The site on this carrier domain-containing protein from Actinomycetes mixes grease with charge. Its helices expose isoleucine, leucine and valine side chains right beside glutamates and an aspartate. A binder, here a nanobody, has to cover the hydrocarbon while leaving each carboxylate either a polar partner or access to water.

Target sequence: MPQHDTRPEPDHQRVEDTVLDLLAEILYVERDTVRSDTEFTAQGLDSILAVEYLAQVHEALGVKVTLEELHDLGTPGALAARVRQAPAGTGAGHGPHREGREGAV

Starting nanobody sequence: QVQLVESGGRLVQTGGSLRLSCAASGDIDYIKTMGWFRQAPGKEREFVAAIVWDAGLTYYADSVAGRFTISRDNAKNTVALQMNSLKPEDTAIYYCAARGRRQGGRREYYWGQGTQVTVSS

A model of the two together, with the target as the first chain:
């Protein structure tokens, strides 16, 4: 029985990559200039950009994070960890794939 | 090329309510986010509330959460800020703000001229 054939789950890497990719897009900077361990505000995330950033995080990862929560988390790495700890069924388990349109009259 | 015009600021009593409105004109398909900031005498401008246009998601500063509600008006191109349970510390000039989609890497922020809200004791 294999015990350690698999690297850490792709979801862990995917969440952190997504959090950083979205940050680079919102800040309009090259991906390699954003850092997981640097404060959002030190990287230029103002209140309006933070609102848009959190909306994109919600859309991509199904987790609603408030502005107060973002401030307390402080860094992209902490946000990624918070997103991974979200309870099962966050966003009703119907995250980015459902659209819920045609079936309703 | 977006113009923002606020209305609704006035004097109200503590505990009262007030509704601010902001009309956007120009290339409104360009707007990604609209919101409200305020500046009290002797203080820096601070975030109050915003709505992300496409998603309809709303966000609030802690100091106003539960008392203020931002909404998109049915008349389109208009956002409103319903302010309930007003306190003297809510006294400020309230500015409508919008951010457009980026053009060439620019952060395009648009601001109205502001509307005065005064909450009397």
């Amino acid at each position: 029985m294999p015990q350690h054939d698999t690297r850490p789950e792709p979801d862990h890497q995917r969440v952190e990559d997504t959090v950083l990719d979205l940050l680079a897009e919102i800040l309009y900077v090259e991906r390699d200039t954003v850092r997981s361990d640097t404060e959002f505000t030190a990287q230029g995330l103002d209140s309006i950009l933070a609102v848009e950033y959190l909306a994109q995080v919600h859309e991509a990862l199904g987790v609603k994070v408030t502005l107060e929560e973002l401030h307390d988390l402080g860094t992209p790495g902490a946000l990624a960890a918070r997103v991974r700890q979200a309870p099962a069924g966050t966003g009703a388990g119907h995250g980015p794939h459902r659209e819920g349109r045609e079936g309703a009259v | 090329q977006v113009q923002l015009v606020e209305s609704g600021g006035r004097l109200v009593q503590t505990g009262g309510s007030l509704r601010l409105s902001c009309a956007a004109s120009g290339d409104i398909d360009y707007i990604k986010t609209m919101g409200w900031f305020r500046q009290a005498p002797g203080k820096e401008r601070e975030f109050v509330a915003a709505i992300v246009w496409d998603a309809g998601l709303t966000y609030y500063a802690d100091s106003v959460a539960g008392r203020f509600t931002i909404s998109r008006d049915n008349a389109k191109n208009t956002v409103a800020l319903q302010m309930n349970s007003l306190k003297p510390e809510d006294t400020a000039i309230y500015y409508c703000a919008a951010r457009g989609r980026r053009q060439g890497g620019r952060r395009e922020y648009y601001w109205g001229q502001g509307t005065q809200v005064t909450v009397s004791s």

Numbering is sequential along each chain, with no antibody scheme applied. Nothing here is measured: the structures and the effects on binding all come from computational prediction.

In the starting design, the first baseline, nanobody Thr33, Phe37, Phe47, Ala50 and Val52 cover the helix carrying the target's Ile48 and Val51. Leu57 and Tyr59 of CDR2 lie farther along it, while Arg99 and Tyr109 of CDR3 meet target Glu52 and Asp46, respectively. Each variant is built on the current baseline and compared with it.

Binding after mutating tyrosine 109 to lysine is predicted to be much weaker. The tyrosine lies against target Asp46 and hydrogen bonds to it, whereas the lysine forms a salt bridge there. The nanobody shifts, and its Arg99 leaves target Glu52 for Asp46. New polar links to target Glu25 and Lys64 do not compensate, which suggests that a flat ring suits this position better than a flexible cation. Tyr109 stays.

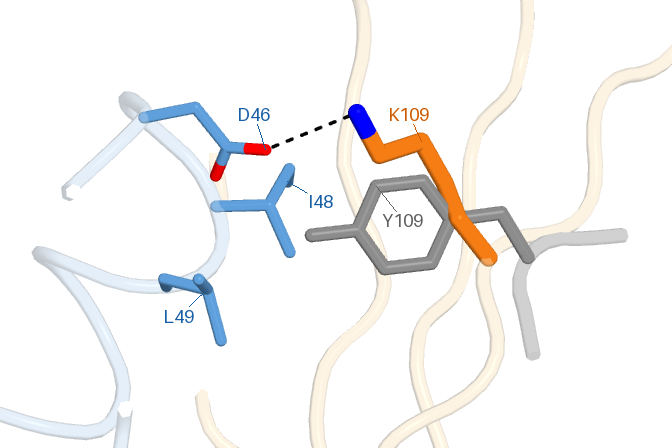
Tyrosine 109 to lysine near target Asp46, Ile48 and Leu49, with the old side chain in gray, the new one in orange and target residues in blue. These views use one predicted model apiece and draw its polar contacts as dashes; the text follows the consensus of the predictions, so the two can differ.

Mutating the same tyrosine 109 to arginine appears strongly detrimental to predicted binding. The complex cannot be modelled with confidence, so there are no new contacts to set against the tyrosine's hydrogen bond. Opposite charge alone seems a poor way to engage target Asp46, and the baseline is unchanged.

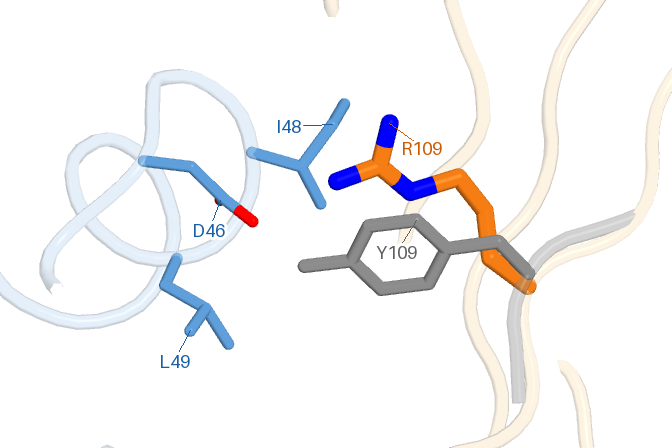
Tyrosine 109 to arginine, laid onto the earlier design's pose, with target Asp46, Ile48 and Leu49.

Grafting the mutation of arginine 99 to leucine onto the baseline improves its predicted grip on the target. Leucine gives up the salt bridge to target Glu52 but still touches that residue, Ile48 and Leu49. As the nanobody resettles, its Arg101 and Arg107 pair with target Glu25, and its Tyr109 reaches Leu49. Hydrocarbon probably suits this largely nonpolar spot, with other CDR3 residues supplying the charge. Leu99 enters the baseline.

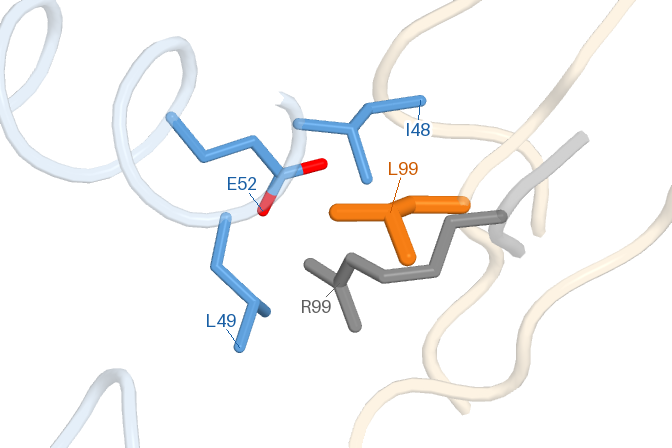
Arginine 99 to leucine among target Ile48, Leu49 and Glu52.

Binding after changing threonine 33 to serine, in CDR1, is computed to be far weaker. Threonine rests on target Ile48 and Glu52 and hydrogen bonds to the latter. Serine only grazes Ile48, and the binding geometry changes. Since the hydroxyl is still present, the missing methyl group is the likely cause. Thr33 is retained.

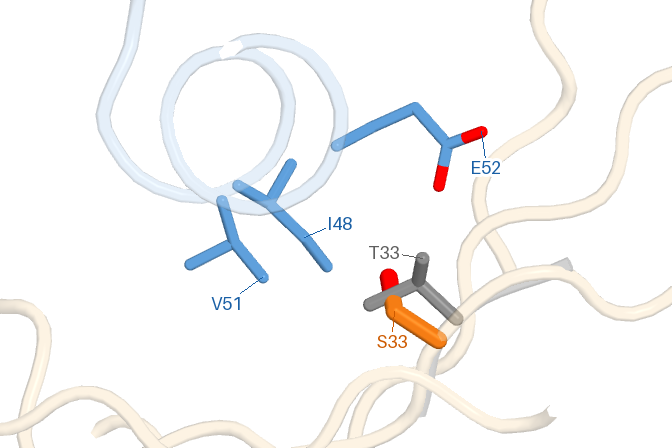
Threonine 33 to serine with target Ile48, Val51 and Glu52.

Mutating alanine 50 to valine appears highly detrimental to modelled binding. This CDR2 alanine sits directly against target Val51, and with valine no reliable arrangement of the complex emerges. One reading is that the fit is already snug, so that extra bulk is costly even when it is hydrophobic. Ala50 stays.

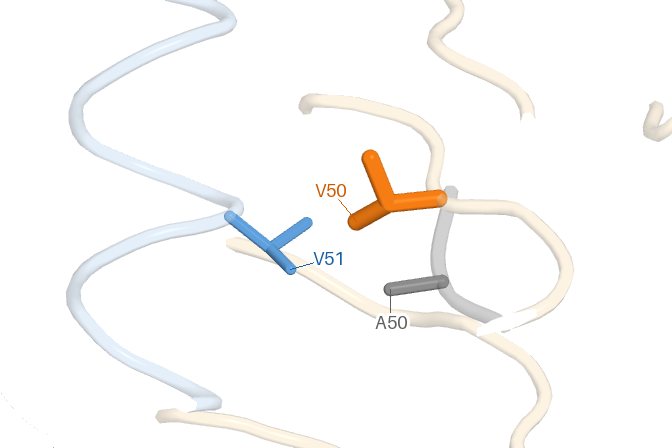
Alanine 50 to valine opposite target Val51.

Introducing the mutation of glycine 105 to lysine leaves the baseline's predicted grip about the same. Both residues merely brush target Tyr28 from CDR3. The nanobody moves, and its Arg106 gains a hydrogen bond to the backbone of target Leu27, to no net benefit. The lysine seems to find little to do and is not carried forward.

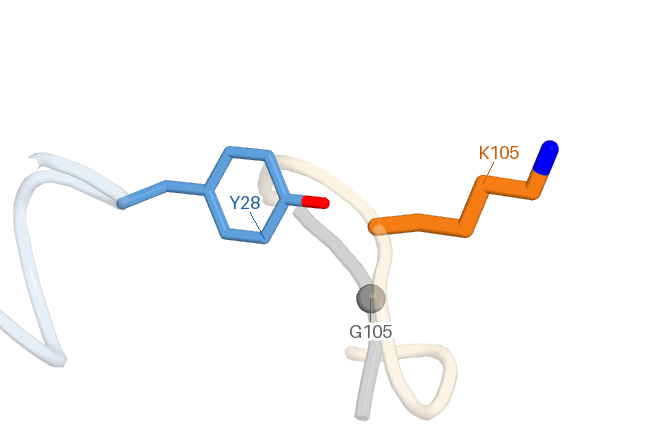
Glycine 105 to lysine near target Tyr28.

Binding after mutating glycine 105 to arginine is predicted to be weaker. Unlike glycine, arginine makes full contact with target Tyr28, as does nanobody Arg102 in the altered pose. However, the nanobody's Gly104 and Arg106 lose their hold on that tyrosine, and its Arg101 loses the salt bridge to target Glu25. The new contacts apparently displace more useful ones, so Gly105 remains.

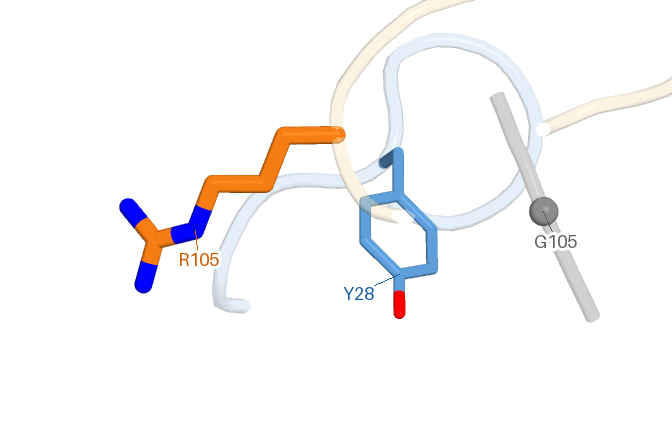
Glycine 105 to arginine at target Tyr28, with the old binder laid onto the new pose.

Combining threonine 33 to asparagine, leucine 99 to methionine and arginine 101 to serine appears very detrimental to predicted binding. Asn33 touches target Val51 in place of Ile48 and Glu52, and Met99 keeps Ile48 and Glu52 but misses Leu49. Ser101 has no lasting partner, and the salt bridges from nanobody positions 101 and 107 to target Glu25 vanish as the complex rearranges. Both nonpolar cover and charge pairing suffer, but no single mutation can be blamed. None is kept.

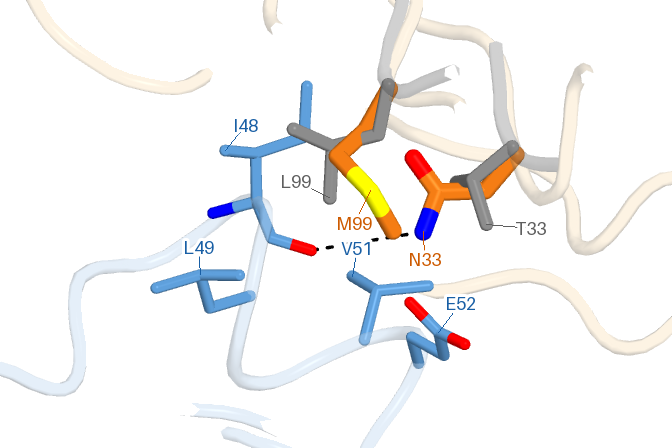
Threonine 33 to asparagine and leucine 99 to methionine, with target Ile48, Leu49, Val51 and Glu52.

Grafting the mutation of threonine 33 to valine onto the baseline tightens its modelled grip. Valine has nearly the shape of threonine, with a methyl replacing the hydroxyl. It forfeits the hydrogen bond to target Glu52, but in an adjusted pose it touches Val51 as well as Ile48 and Glu52. Taken with the serine variant, this suggests that branched nonpolar bulk matters more here than hydrogen bonding. Val33 joins Leu99 in the baseline.

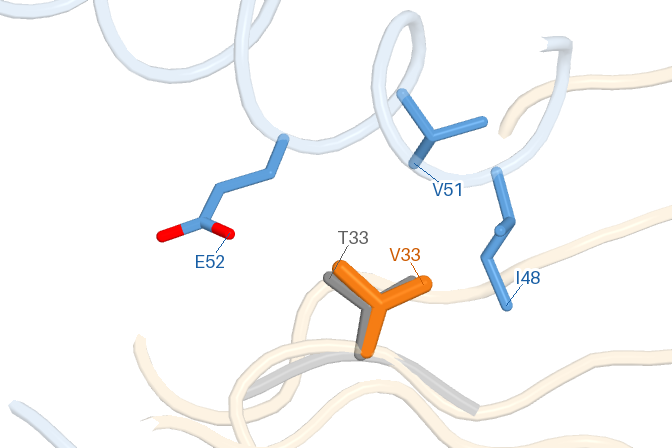
Threonine 33 to valine with target Ile48, Val51 and Glu52, the old binder laid onto the new pose.

Binding after changing aspartate 54 to arginine, in CDR2, is expected to be weaker. Neither side chain contacts the target consistently. The nanobody is nevertheless repositioned, and its Arg106 comes away from target Tyr28. Local contacts do not explain the result, and Asp54 stays.

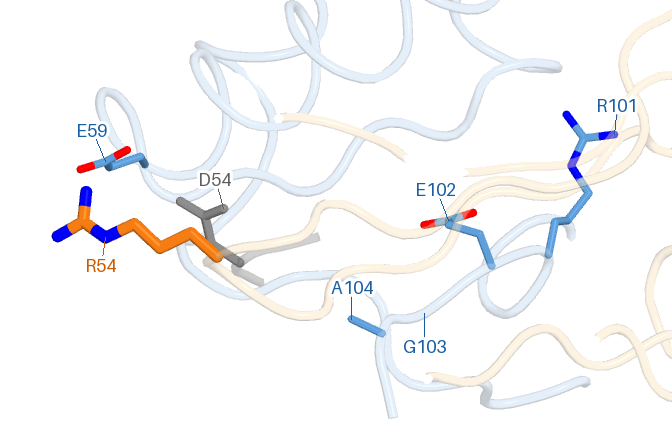
Aspartate 54 to arginine, with the target's Glu59, Arg101, Glu102, Gly103 and Ala104.

Mutating aspartate 54 to glycine appears detrimental to computed binding. Glycine has no regular target partner either. The pose changes and nanobody Arg106 again leaves target Tyr28, although nanobody Arg102 picks up that ring and the backbone of Ile26. With such different replacements both faring worse, the aspartate may act indirectly, perhaps by supporting its loop's shape. It is retained.

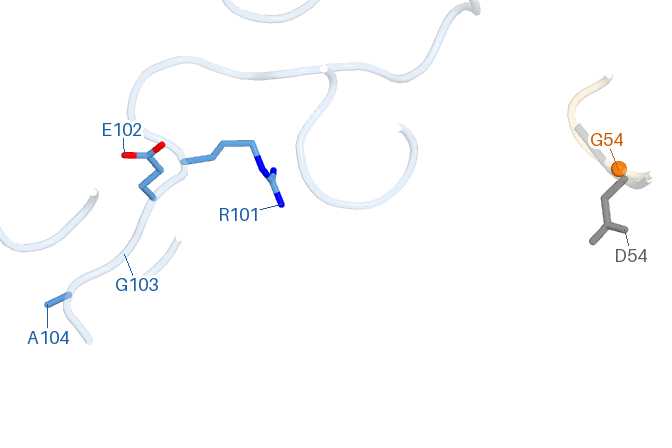
Aspartate 54 to glycine, with the target's Arg101, Glu102, Gly103 and Ala104.

Grafting alanine 55 to leucine, arginine 107 to proline and tyrosine 109 to histidine together onto the baseline improves its predicted grip. The nanobody shifts, and Leu55 lies against target Glu59, where the alanine only skimmed the target's Arg98. Pro107 gives up the arginine's salt bridges to target Glu25 and Glu52, its hydrogen bond to the Glu25 backbone and its contact with Ile26, and rests on Tyr28 and Leu49. His109 preserves a ring and the hydrogen bond to target Asp46, touching Leu49 where the tyrosine touched Ile48. Nonpolar contact and a stiffer CDR3 may outweigh the lost ion pairs, but the credit cannot be divided. All three mutations enter the baseline.

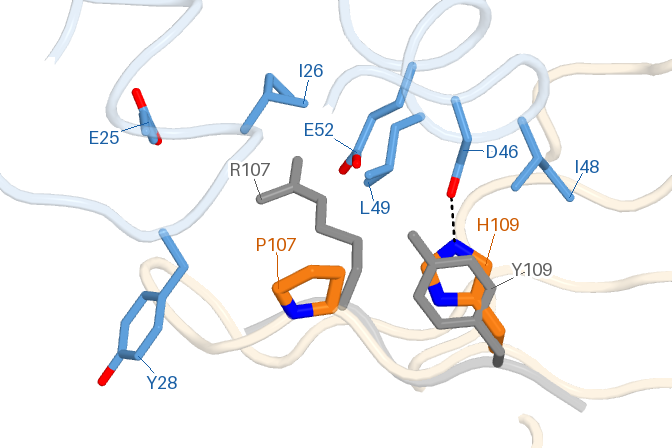
Arginine 107 to proline and tyrosine 109 to histidine, with target Glu25, Ile26, Tyr28, Asp46, Ile48, Leu49 and Glu52.

Binding after mutating arginine 106 to lysine is predicted to be essentially the same. Either side chain lies along target Tyr28, so the guanidinium group seems dispensable. The baseline keeps Arg106.

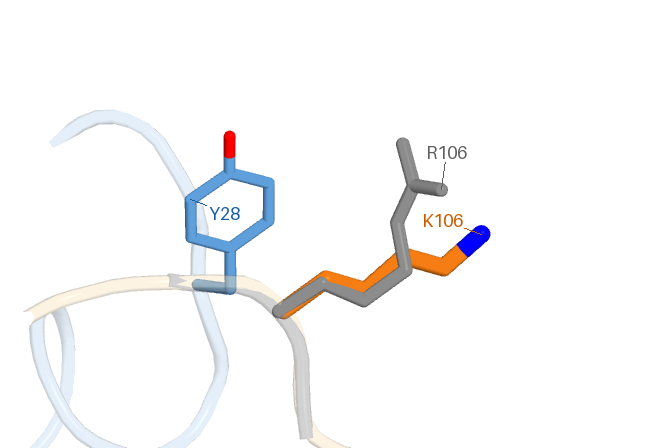
Arginine 106 to lysine beside target Tyr28.

Changing alanine 98 to aspartate, at the base of CDR3, appears severely detrimental to modelled binding. The alanine is only in light contact with target Ile48, and the aspartate has no stable target contact. In the displaced complex, nanobody Val33 loses target Ile48, Val51 and Glu52, which new contacts from nanobody Arg102 to target Glu25 and Ile26 do not offset. A carboxylate so near the hydrophobic center is probably hard to solvate and may distort the loop. Ala98 stays.

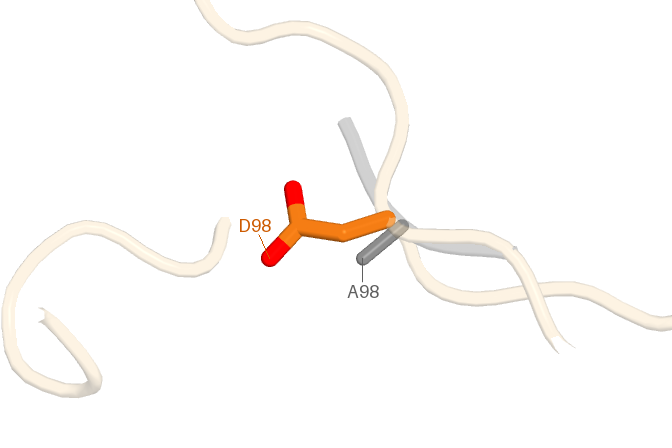
Alanine 98 to aspartate, with the old binder laid onto the new pose and no target residue near enough to draw.

Grafting alanine 50 to phenylalanine, leucine 57 to lysine and arginine 101 to phenylalanine onto the baseline greatly loosens its predicted grip. Phe50 adds target Ile48 to its Val51 contact, and Lys57 keeps target Ala55 and His58 while forming a salt bridge with Glu59. Phe101 still touches target Ile26 and Glu52, but lacks the arginine's salt bridge to Glu52 and its hydrogen bonds to the Glu25 and Ile26 backbone. Nanobody His109 gains target Ile48, while Leu99 loses Glu52. Crowding at position 50 and lost polar bonds at 101 are both plausible causes, though neither is isolated. The baseline stands.

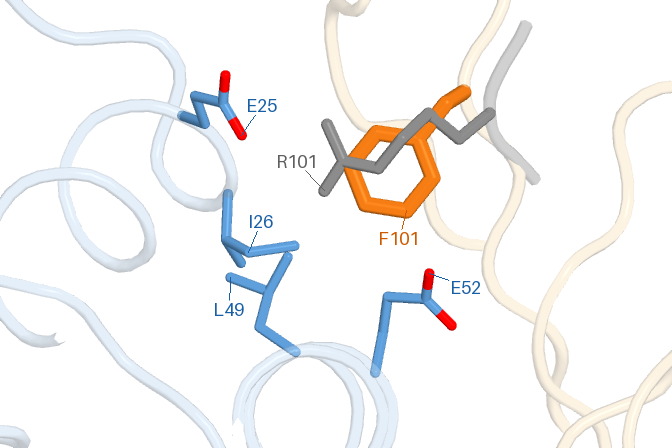
Arginine 101 to phenylalanine with target Glu25, Ile26, Leu49 and Glu52.

Binding after mutating arginine 106 to glutamate is computed to be about the same. Glutamate lies against target Tyr28 as arginine does. Since reversing the charge makes so little difference, the contact probably relies on the hydrocarbon stem that arginine, lysine and glutamate share. Arg106 is kept.

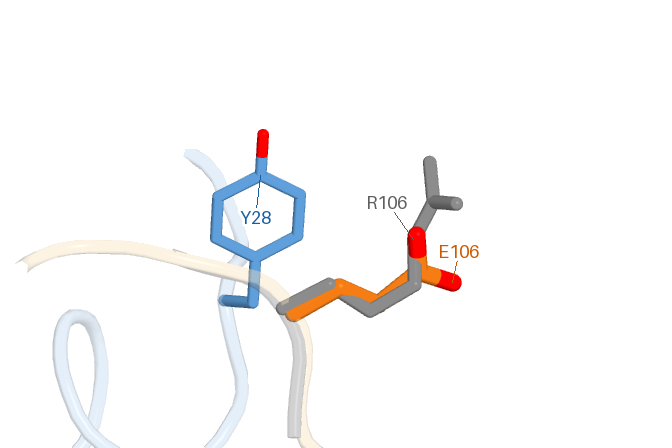
Arginine 106 to glutamate beside target Tyr28.

Mutating tyrosine 59 to leucine appears detrimental to predicted binding. The CDR2 tyrosine spans target Val51, Leu54, Lys64 and Leu67 and hydrogen bonds to the backbone of Ala55. Leucine only skims Val51, Leu54 and Val65. It seems too short to fill this space, and it has no hydroxyl to offer the backbone. Tyr59 stays.

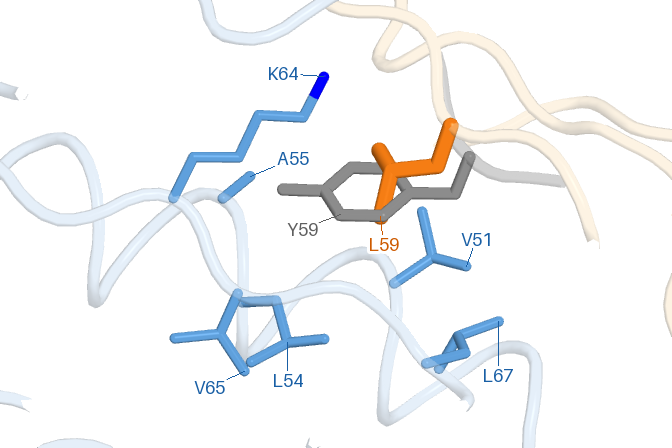
Tyrosine 59 to leucine with target Val51, Leu54, Ala55, Lys64, Val65 and Leu67.

The best design overall carries Val33, Leu55, Leu99, Pro107 and His109. It is predicted to bind far better than the starting nanobody, and its interface is modelled with confidence.

Final nanobody sequence: QVQLVESGGRLVQTGGSLRLSCAASGDIDYIKVMGWFRQAPGKEREFVAAIVWDLGLTYYADSVAGRFTISRDNAKNTVALQMNSLKPEDTAIYYCAALGRRQGGRPEHYWGQGTQVTVSS

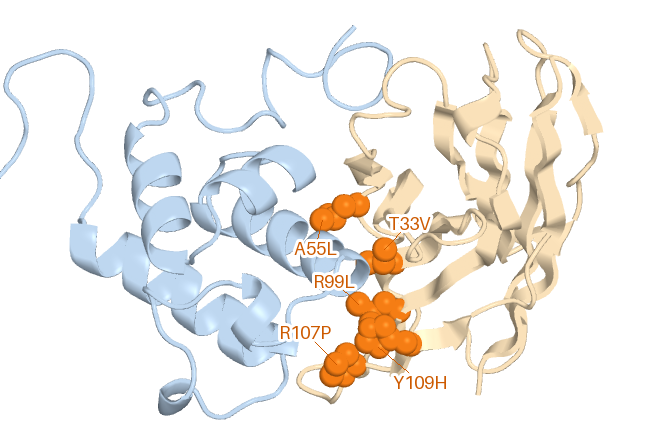
The whole final complex, with the target in pale blue, the nanobody in pale orange and side chains that differ from the start as orange spheres.

The predictions favor closely fitted nonpolar cover over target Ile48, Leu49 and Val51. On the nanobody, that means branched hydrocarbon at 33 and 99, even at the cost of polar bonds to target Glu52, and small alanines at 50 and 98. Framework Phe37 and Phe47, which are not varied, complete this center, and position 59 favors tyrosine's long ring and hydroxyl over leucine.

Around the center, the favored design has Arg101 bonded to target Glu52 and the Glu25 and Ile26 backbone, and a hydrogen-bonding ring at 109 facing target Asp46. Nanobody Leu55 and Pro107 add contact at the edges, though their support comes only in combination with His109. Position 106, beside target Tyr28, accepts a long side chain of either charge.

The predictions argue against shrinking the nanobody's position 33, enlarging 50, putting an acid at 98, or replacing Asp54 simply because it lacks a partner. They also disfavor lysine or arginine at 109 and arginine at 105. Acidic as this target is, the models reward hydrophobic fit more reliably than added positive charge.